Engineer: The target is an S26 family signal peptidase from Pseudomonadota, and the binder is a nanobody of 117 residues.

Target: MAGFASLAWASFVRPMPRVIYNASASVPVGWYRIEPMRMPHAGDIVLVRLPAVPAALAARRGYLPLGIPLLKRIGARAPQEVCIRGGIVRIDDAPVTTTLPVDAAGRRLQAWRSCRRLRQGELFLLSTDSPASFDSRYFGPVPVSAVIGRAQPLRIEDAR

Starting design: QVQLQESGGGLVQPGGSLRLSCAASGSISSYLLVGWYRQAPGKQREPVAISLSDGSTVYAEPVKGRFTISRDNAQNKVYLQMNSLKPEDTAVYYCWLYGERRRRSSWGQGTQVTVSS

This is the structural model for those sequences.
């Protein structure tokens, strides 16, 4: 009784997911707990709802169903500078990764081609562990308001 | 700023159909995305169906195969045909436009859809 009542109560009290499983290679595969986020920092893993344009593209291409949030790592925040030029992604002038011209199905990917300092309230989502990650390399910085919460690992599976 | 007005909501039995209409005060053909969102009581607003400027459409998983978005650029209207309605489709439905140049959303005031026996 108590276990079922607790689960049902938690499900109705808040819309924010409390625990999720990540099967994507963008961040370590495994279980995560979602907490409210107060101060975003580079390196944090966040549960984020994609902005409208990248969300529609991701859904059209089958990367992520429409309306489903995803886990991504914060690669940079204000006042850091992000520059994507010649397929090379630089954060504060340090090269950190590259962009891909096509996705796994050979469909064109257009890089976010900008060189600028991030504005207050912007987060640049970047998974350097996954060269095929659909992240800010292609859709640019996202507003902090797109973040549902910070993800803390509960149980991480071995990388493959 | 384009104004949006939804109509066509109402009370319907499970398995029934409704067609939502959205009239825009200006041209919709210049918008990158046009679509429908919904918000059930106590839940966050979520996308339902989006029509992209190239004519392709995307749908949220719970509505695939049951809902169809369409638009009439000449009359500046957006439609949502909702078939095989379920109680979990009960929500306020919002018409929505997104313009790349302004990078801003335009929202209607919403129309209530209630699916109850």
């Amino acid at each position: 009784m108590a276990g079922f009542a607790s689960l049902a109560w938690a499900s109705f009290v808040r819309p924010m997911p409390r625990v999720i499983y990540n099967a994507s290679a963008s961040v370590p595969v495994g279980w995560y707990r979602i907490e409210p986020m107060r101060m975003p920092h580079a390196g944090d893993i966040v549960l984020v709802r994609l902005p409208a344009v990248p969300a529609a593209l991701a859904a059209r291409r089958g990367y992520l169903p429409l309306g489903i949030p995803l886990l991504k790592r914060i690669g940079a925040r204000a006042p850091q500078e992000v520059c994507i030029r010649g397929g090379i992604v630089r954060i504060d002038d340090a090269p950190v990764t590259t962009t891909l011209p096509v996705d796994a199905a050979g469909r064109r990917l257009q890089a976010w081609r900008s060189c600028r300092r991030l504005r207050q309230g912007e987060l640049f989502l970047l998974s350097t562990d996954s060269p095929a990650s659909f992240d800010s390399r292609y859709f640019g910085p996202v507003p902090v308001s797109a973040v549902i919460g910070r993800a803390q690992p509960l149980r991480i599976e071995d990388a493959r | 700023q384009v104004q949006l007005q939804e109509s066509g909501g109402g009370l319907v039995q499970p398995g029934g159909s409704l067609r939502l209409s959205c009239a825009a005060s200006g041209s919709i053909s210049s918008y990158l995305l046009v679509g429908w969102y919904r918000q059930a009581p106590g839940k966050q607003r979520e996308p339902v169906a989006i029509s992209l400027s190239d004519g392709s459409t995307v749908y949220a998983e719970p509505v695939k195969g049951r809902f169809t978005i369409s638009r009439d650029n000449a009359q500046n209207k957006v439609y949502l045909q909702m078939n095989s309605l379920k109680p979990e489709d009960t929500a306020v439905y919002y018409c929505w436009l997104y313009g790349e140049r302004r990078r801003r959303s335009s929202w209607g005031q919403g129309t209530q859809v209630t699916v109850s026996s």

Where does the nanobody sit?

Analyst: Mainly on a target helix bearing Ala52, Val53, Ala56, Ala59 and Arg60, and on the following loop around Leu66. The binder meets this largely nonpolar patch with all three CDR loops and some framework. Every structure and binding outcome here is computed, and none is measured. Numbering runs sequentially along each chain, without an antibody scheme. Each design makes one replacement in the binder and is compared with the template, the best design so far.

Engineer: Is the design with lysine in place of Arg102 predicted to bind more strongly?

Analyst: No, it appears comparable. Neither side chain at this CDR3 position keeps steady contact with the target, which probably explains the indifference. Arg102 stays.

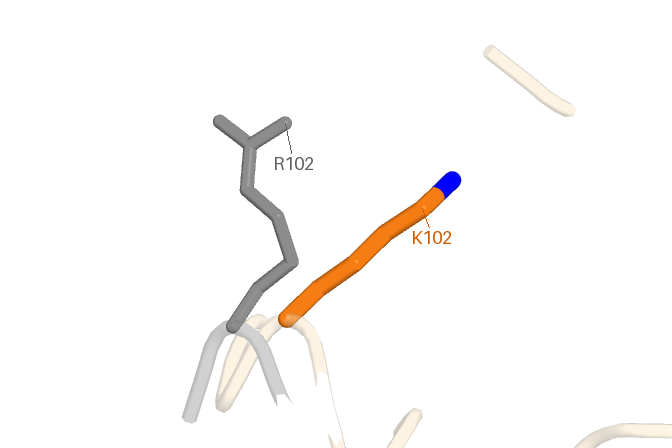
Lysine (orange) in place of Arg102 (gray), with no target residue (blue in the close-ups) near enough to draw. Each close-up shows one of several predicted models, with close polar atoms joined by dashes; the text follows the consensus of the predictions, so the two can differ.

Engineer: Is the effect of tyrosine in place of Val58 on predicted affinity positive, negative or null?

Analyst: Negative. Val58, in CDR2, rests against the target's Ala59, Arg60 and Leu66. With tyrosine there is no reliable model of the complex, so I can only suggest that the ring is too bulky.

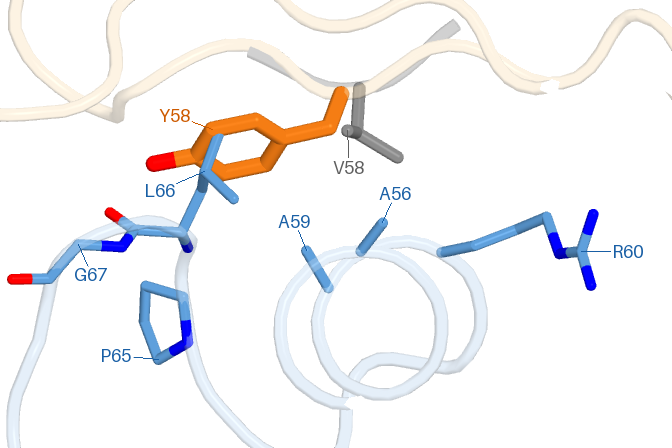
Tyrosine in place of Val58, overlaid on the template's pose near target Ala59, Arg60 and Leu66.

Engineer: If I drop isoleucine in place of Leu33 from the panel, do I miss a better binder?

Analyst: No, drop it; predicted binding declines. Leu33, in CDR1, touches the target's Ala52, Val53 and Ala56, while isoleucine leaves the binder's placement uncertain. Both are equally large and nonpolar, so branching nearer the backbone may fit poorly.

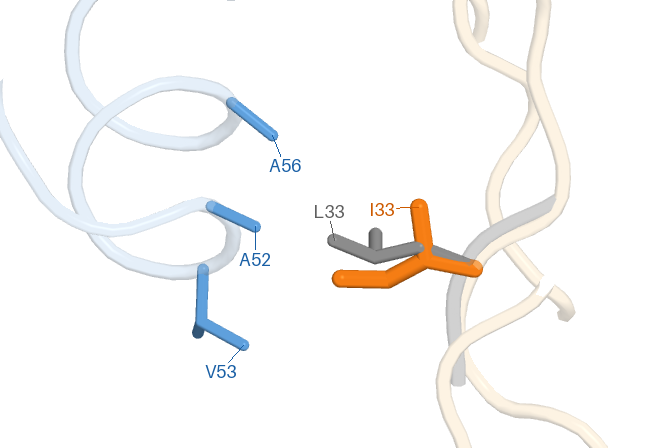
Isoleucine in place of Leu33, overlaid near target Ala52, Val53 and Ala56.

Engineer: Which better describes the design with phenylalanine in place of Leu52: a stronger binder than the template, or a weaker one?

Analyst: A far stronger one by prediction, and it becomes the template. The CDR2 leucine touches only the target's Ala56, whereas phenylalanine also reaches Arg60. A flat ring can cover an alanine and lie along an arginine, which plausibly outweighs the binder's Leu33 losing contact with target Ala52.

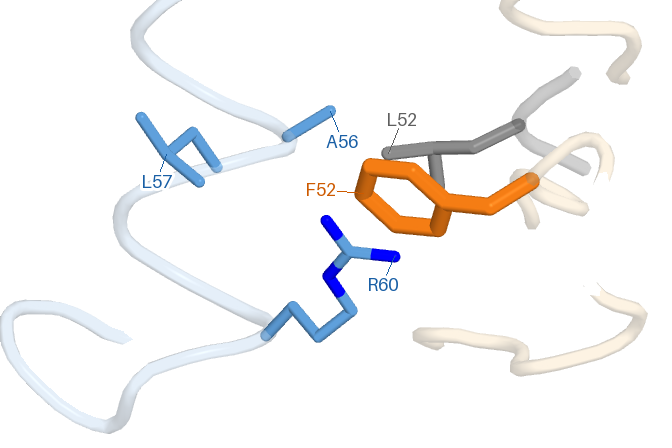
Phenylalanine in place of Leu52, with target Ala56, Leu57 and Arg60.

Engineer: Is aspartate in place of Tyr98 predicted to strengthen binding?

Analyst: No, it appears to weaken it. Tyr98, in CDR3, leans on the target's Val53, which aspartate only grazes. A short, charged side chain is probably a poor partner for valine. The binder's Glu61 also parts from target Pro65.

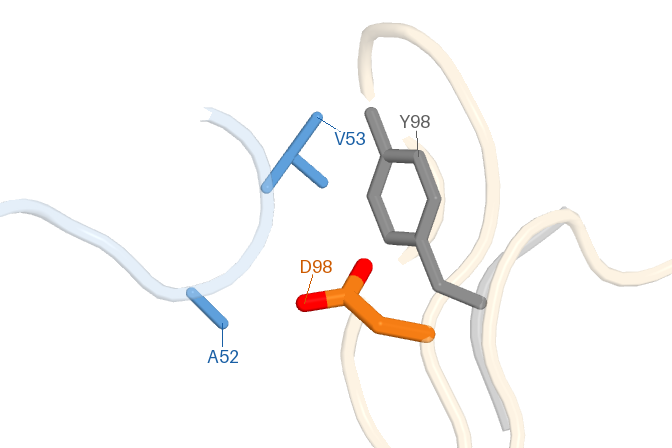
Aspartate in place of Tyr98, with target Ala52 and Val53.

Engineer: What is the effect of leucine in place of Ile50: positive, negative or null?

Analyst: Positive for predicted affinity, so Leu50 joins the template. In CDR2, isoleucine touches the target's Ala56 and Leu66, and leucine only Leu66. The contacts don't explain the gain.

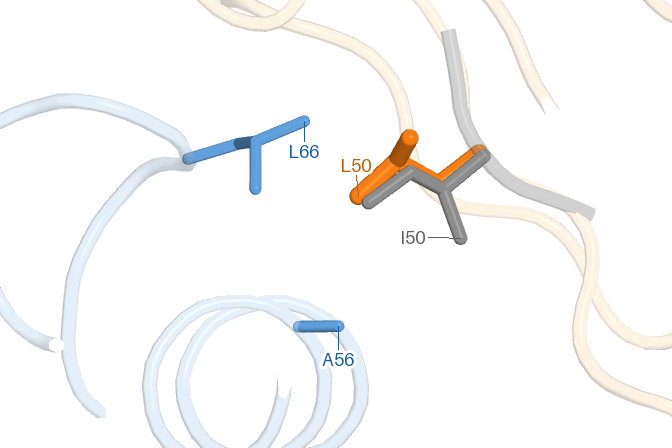
Leucine in place of Ile50, with target Ala56 and Leu66.

Engineer: Would skipping proline in place of Val58 mean missing a better binder?

Analyst: No, computed binding falls sharply. Proline keeps the target's Ala59 but loses Arg60 and Leu66, and the binder shifts. Its Leu32 and Leu33 leave target Val53, and its Gln44 trades a hydrogen bond with target Arg49 for one with the backbone of Ser145. New contacts from binder Tyr37 and Leu50 to the helix evidently don't compensate. Proline may distort the CDR2 backbone.

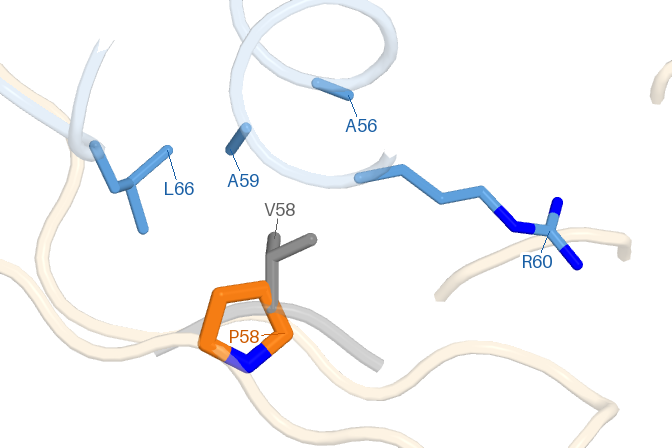
Proline in place of Val58, with target Ala59, Arg60 and Leu66.

Engineer: Does aspartate in place of Phe52 make a stronger binder or a weaker one?

Analyst: A far weaker one in the prediction, with no dependable placement. Aspartate could in principle pair with the target's Arg60, but it presumably cannot replace the ring's cover over that residue and Ala56.

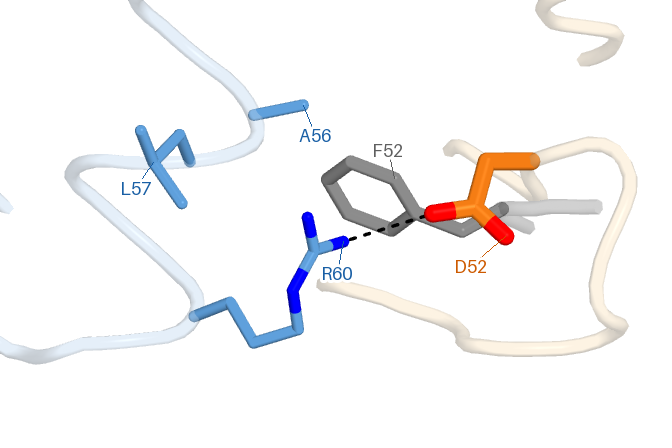
Aspartate in place of Phe52, with target Ala56, Leu57 and Arg60.

Engineer: Is the design with isoleucine in place of Tyr98 expected to bind more tightly?

Analyst: No, it appears to bind more weakly. The contact moves from the target's Val53 to Ala52, while binder Leu32 loses Val53 and binder Trp96 loses Ala52. Being nonpolar seems insufficient here, perhaps because the new shape unsettles its neighbours.

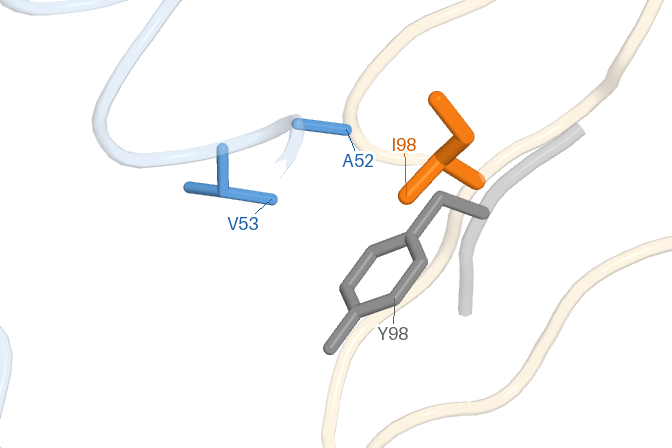
Isoleucine in place of Tyr98, with target Ala52 and Val53.

Engineer: Is tryptophan in place of Asp54 positive, negative or null for modelled affinity?

Analyst: Strongly negative. Asp54, in CDR2, forms a salt bridge with the target's Arg60, and with tryptophan no convincing complex emerges. The lost charge is a likely cause, though added bulk may contribute.

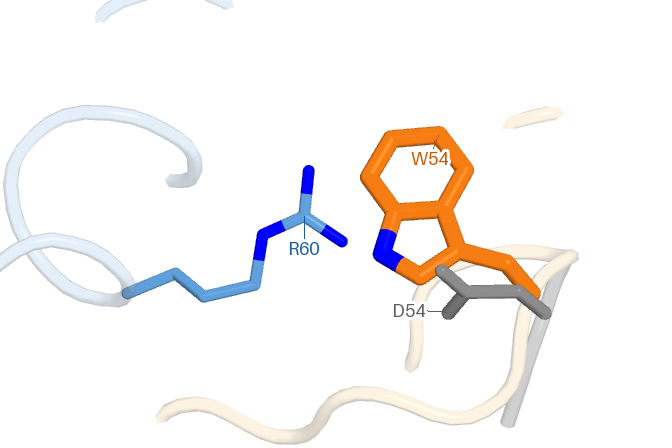
Tryptophan in place of Asp54, overlaid near target Arg60.

Engineer: Suppose I leave out phenylalanine in place of Tyr98. Am I missing a better binder?

Analyst: No, predicted binding declines. Both rings touch the target's Val53, so the contacts offer no explanation. Tyrosine's hydroxyl, the only chemical difference, apparently matters.

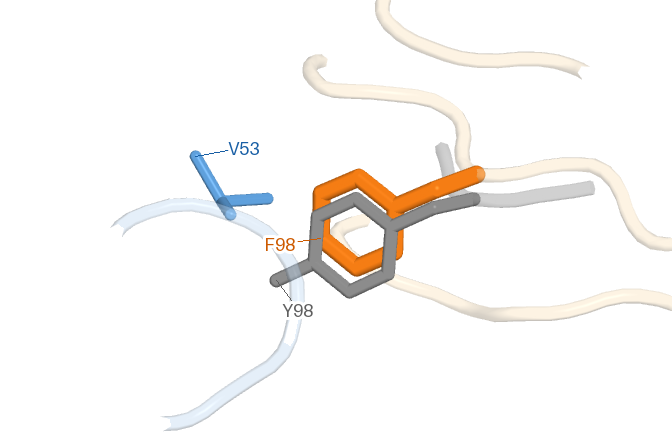
Phenylalanine in place of Tyr98, with target Val53.

Engineer: With proline in place of Phe52, is the binder stronger or weaker?

Analyst: It is predicted to be much weaker, and its position is unresolved. Proline probably cannot span the target's Ala56 and Arg60 as phenylalanine does, and it also constrains the backbone.

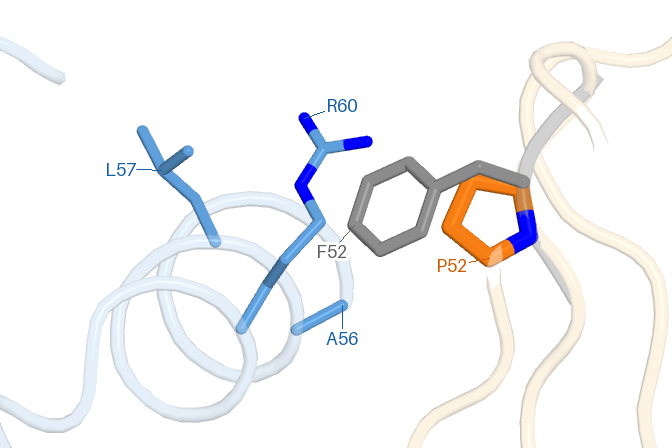
Proline in place of Phe52, overlaid near target Ala56, Leu57 and Arg60.

Engineer: Is serine in place of Val58 predicted to improve binding?

Analyst: No, binding appears far weaker, with no trustworthy arrangement of the chains. Small, polar serine likely gives up valine's packing against target Ala59, Arg60 and Leu66. Together with tyrosine and proline, it suggests a need for a compact nonpolar side chain on an ordinary backbone.

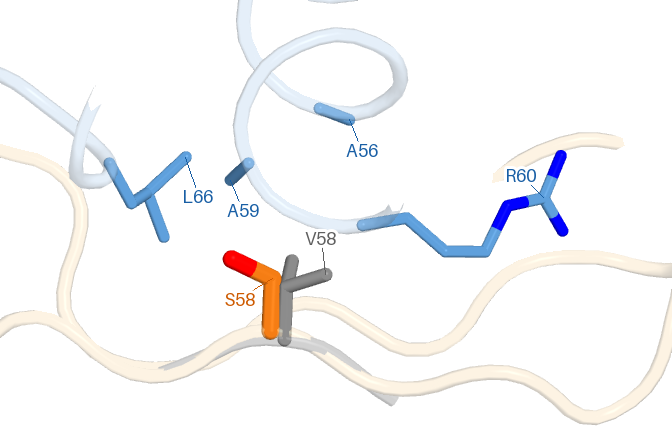
Serine in place of Val58, overlaid near target Ala59, Arg60 and Leu66.

Engineer: And tyrosine in place of Leu32: positive, negative or null?

Analyst: Null, with predicted affinity about the same. Either CDR1 side chain touches the target's Val53, and binder Gln44 loses its hydrogen bond to target Arg49 at no evident net cost. The template keeps Leu32.

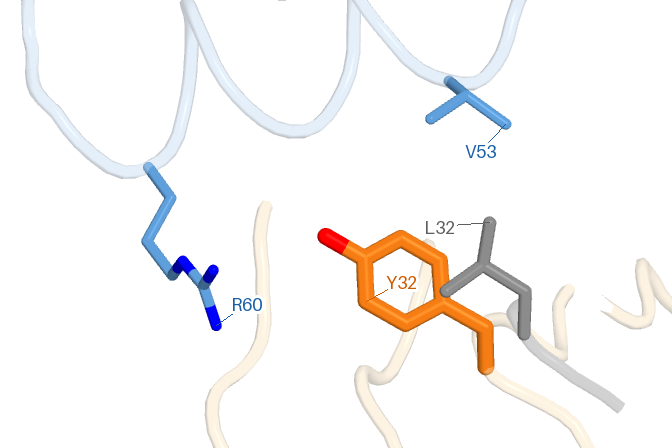
Tyrosine in place of Leu32, with target Val53 and Arg60.

Engineer: If I drop tyrosine in place of Leu33, do I miss a better binder?

Analyst: Yes, keep it; it is predicted to bind better and becomes the template. Leucine touches the target's Val53 and Ala56, and tyrosine only Ala56, but the binder shifts. Its Tyr37 gains target Ala52, its Leu50 gains Ala56, and its Gln44 hydrogen-bonds to the backbone of target Ser145. Meanwhile its Leu32 leaves Val53, and its Ser56 and Val58 let go of target Arg60. The benefit may come from this reseating as a whole.

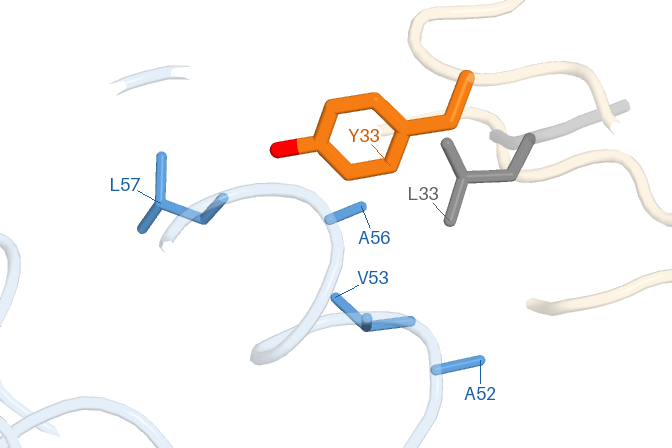
Tyrosine in place of Leu33, with target Ala52, Val53, Ala56 and Leu57.

Engineer: Which describes asparagine in place of Tyr33: stronger than the template, or weaker?

Analyst: Far weaker by prediction, with no clear bound position. A short polar amide probably cannot cover the target's Ala56 as the ring does.

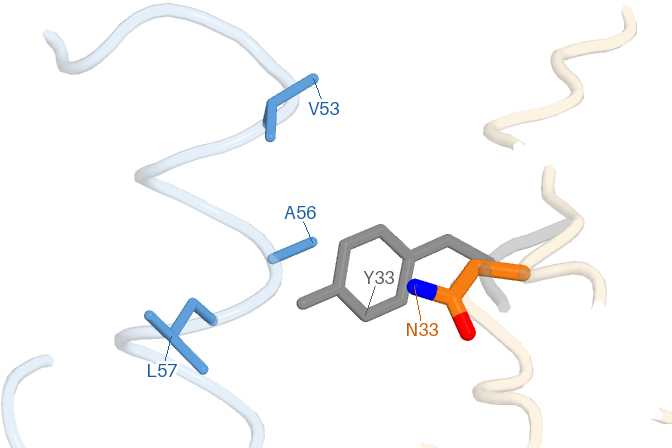
Asparagine in place of Tyr33, overlaid near target Val53, Ala56 and Leu57.

Engineer: Is tryptophan in place of Tyr33 predicted to tighten binding?

Analyst: No, it appears to weaken it greatly, and the modelled complex is unreliable. The double ring may be too large for tyrosine's spot against target Ala56. Given isoleucine and asparagine too, exact shape seems to matter here.

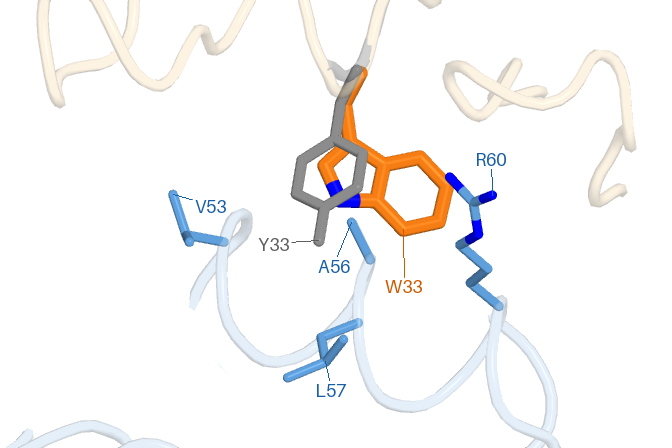
Tryptophan in place of Tyr33, overlaid near target Val53, Ala56, Leu57 and Arg60.

Engineer: Is the effect of tyrosine in place of Phe52 positive, negative or null?

Analyst: Strongly negative for computed affinity, leaving no credible placement. Where phenylalanine lies on the target's Ala56 and Arg60, an added hydroxyl might clash or be buried without a partner. Phe52 stays.

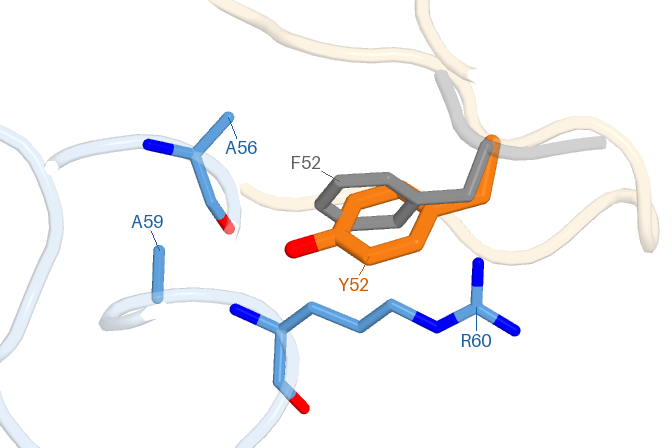
Tyrosine in place of Phe52, overlaid near target Ala56, Ala59 and Arg60.

Engineer: Which design is best overall?

Analyst: The one with tyrosine in place of Leu33, leucine in place of Ile50 and phenylalanine in place of Leu52. It is predicted to bind far better than the start, with a confidently modelled interface.

Final design: QVQLQESGGGLVQPGGSLRLSCAASGSISSYLYVGWYRQAPGKQREPVALSFSDGSTVYAEPVKGRFTISRDNAQNKVYLQMNSLKPEDTAVYYCWLYGERRRRSSWGQGTQVTVSS

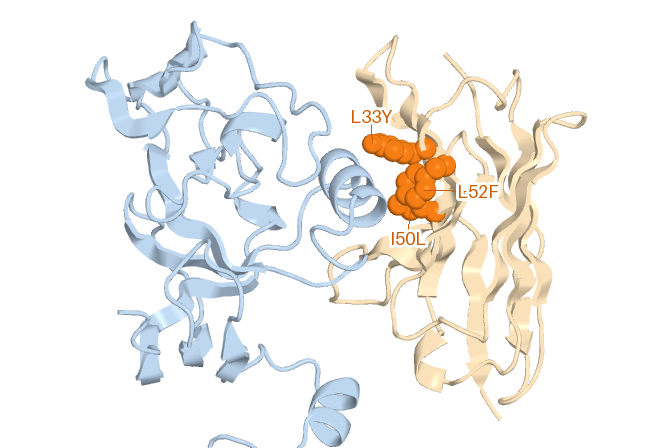
The final complex, with the target pale blue, the binder pale orange and the side chains that differ from the start as orange spheres.

Engineer: What does this target want from a binder?

Analyst: The predictions favor closely fitted nonpolar cover for its alanine-rich helix. The binder's Tyr33, Leu50, Phe52 and Trp96 gather on target Ala56, while its Phe52 and negatively charged Asp54 engage target Arg60. Framework residues add packing through Tyr37, Pro47 and Trp107 and hydrogen bonds through Gly42 and Gln44, though no replacement tests these or Trp96.

On the binder, the favored side chains are tyrosine at 33 and 98, leucine at 50, phenylalanine at 52, aspartate at 54 and compact valine at 58. Positions 32 and 102 each tolerate the one alternative tried. The predictions argue against small polar residues at the packing positions, proline at 52 or 58, and oversized rings at 33, 54 or 58. Even close relatives differ: a ring hydroxyl is favored at 98 and strongly disfavored at 52.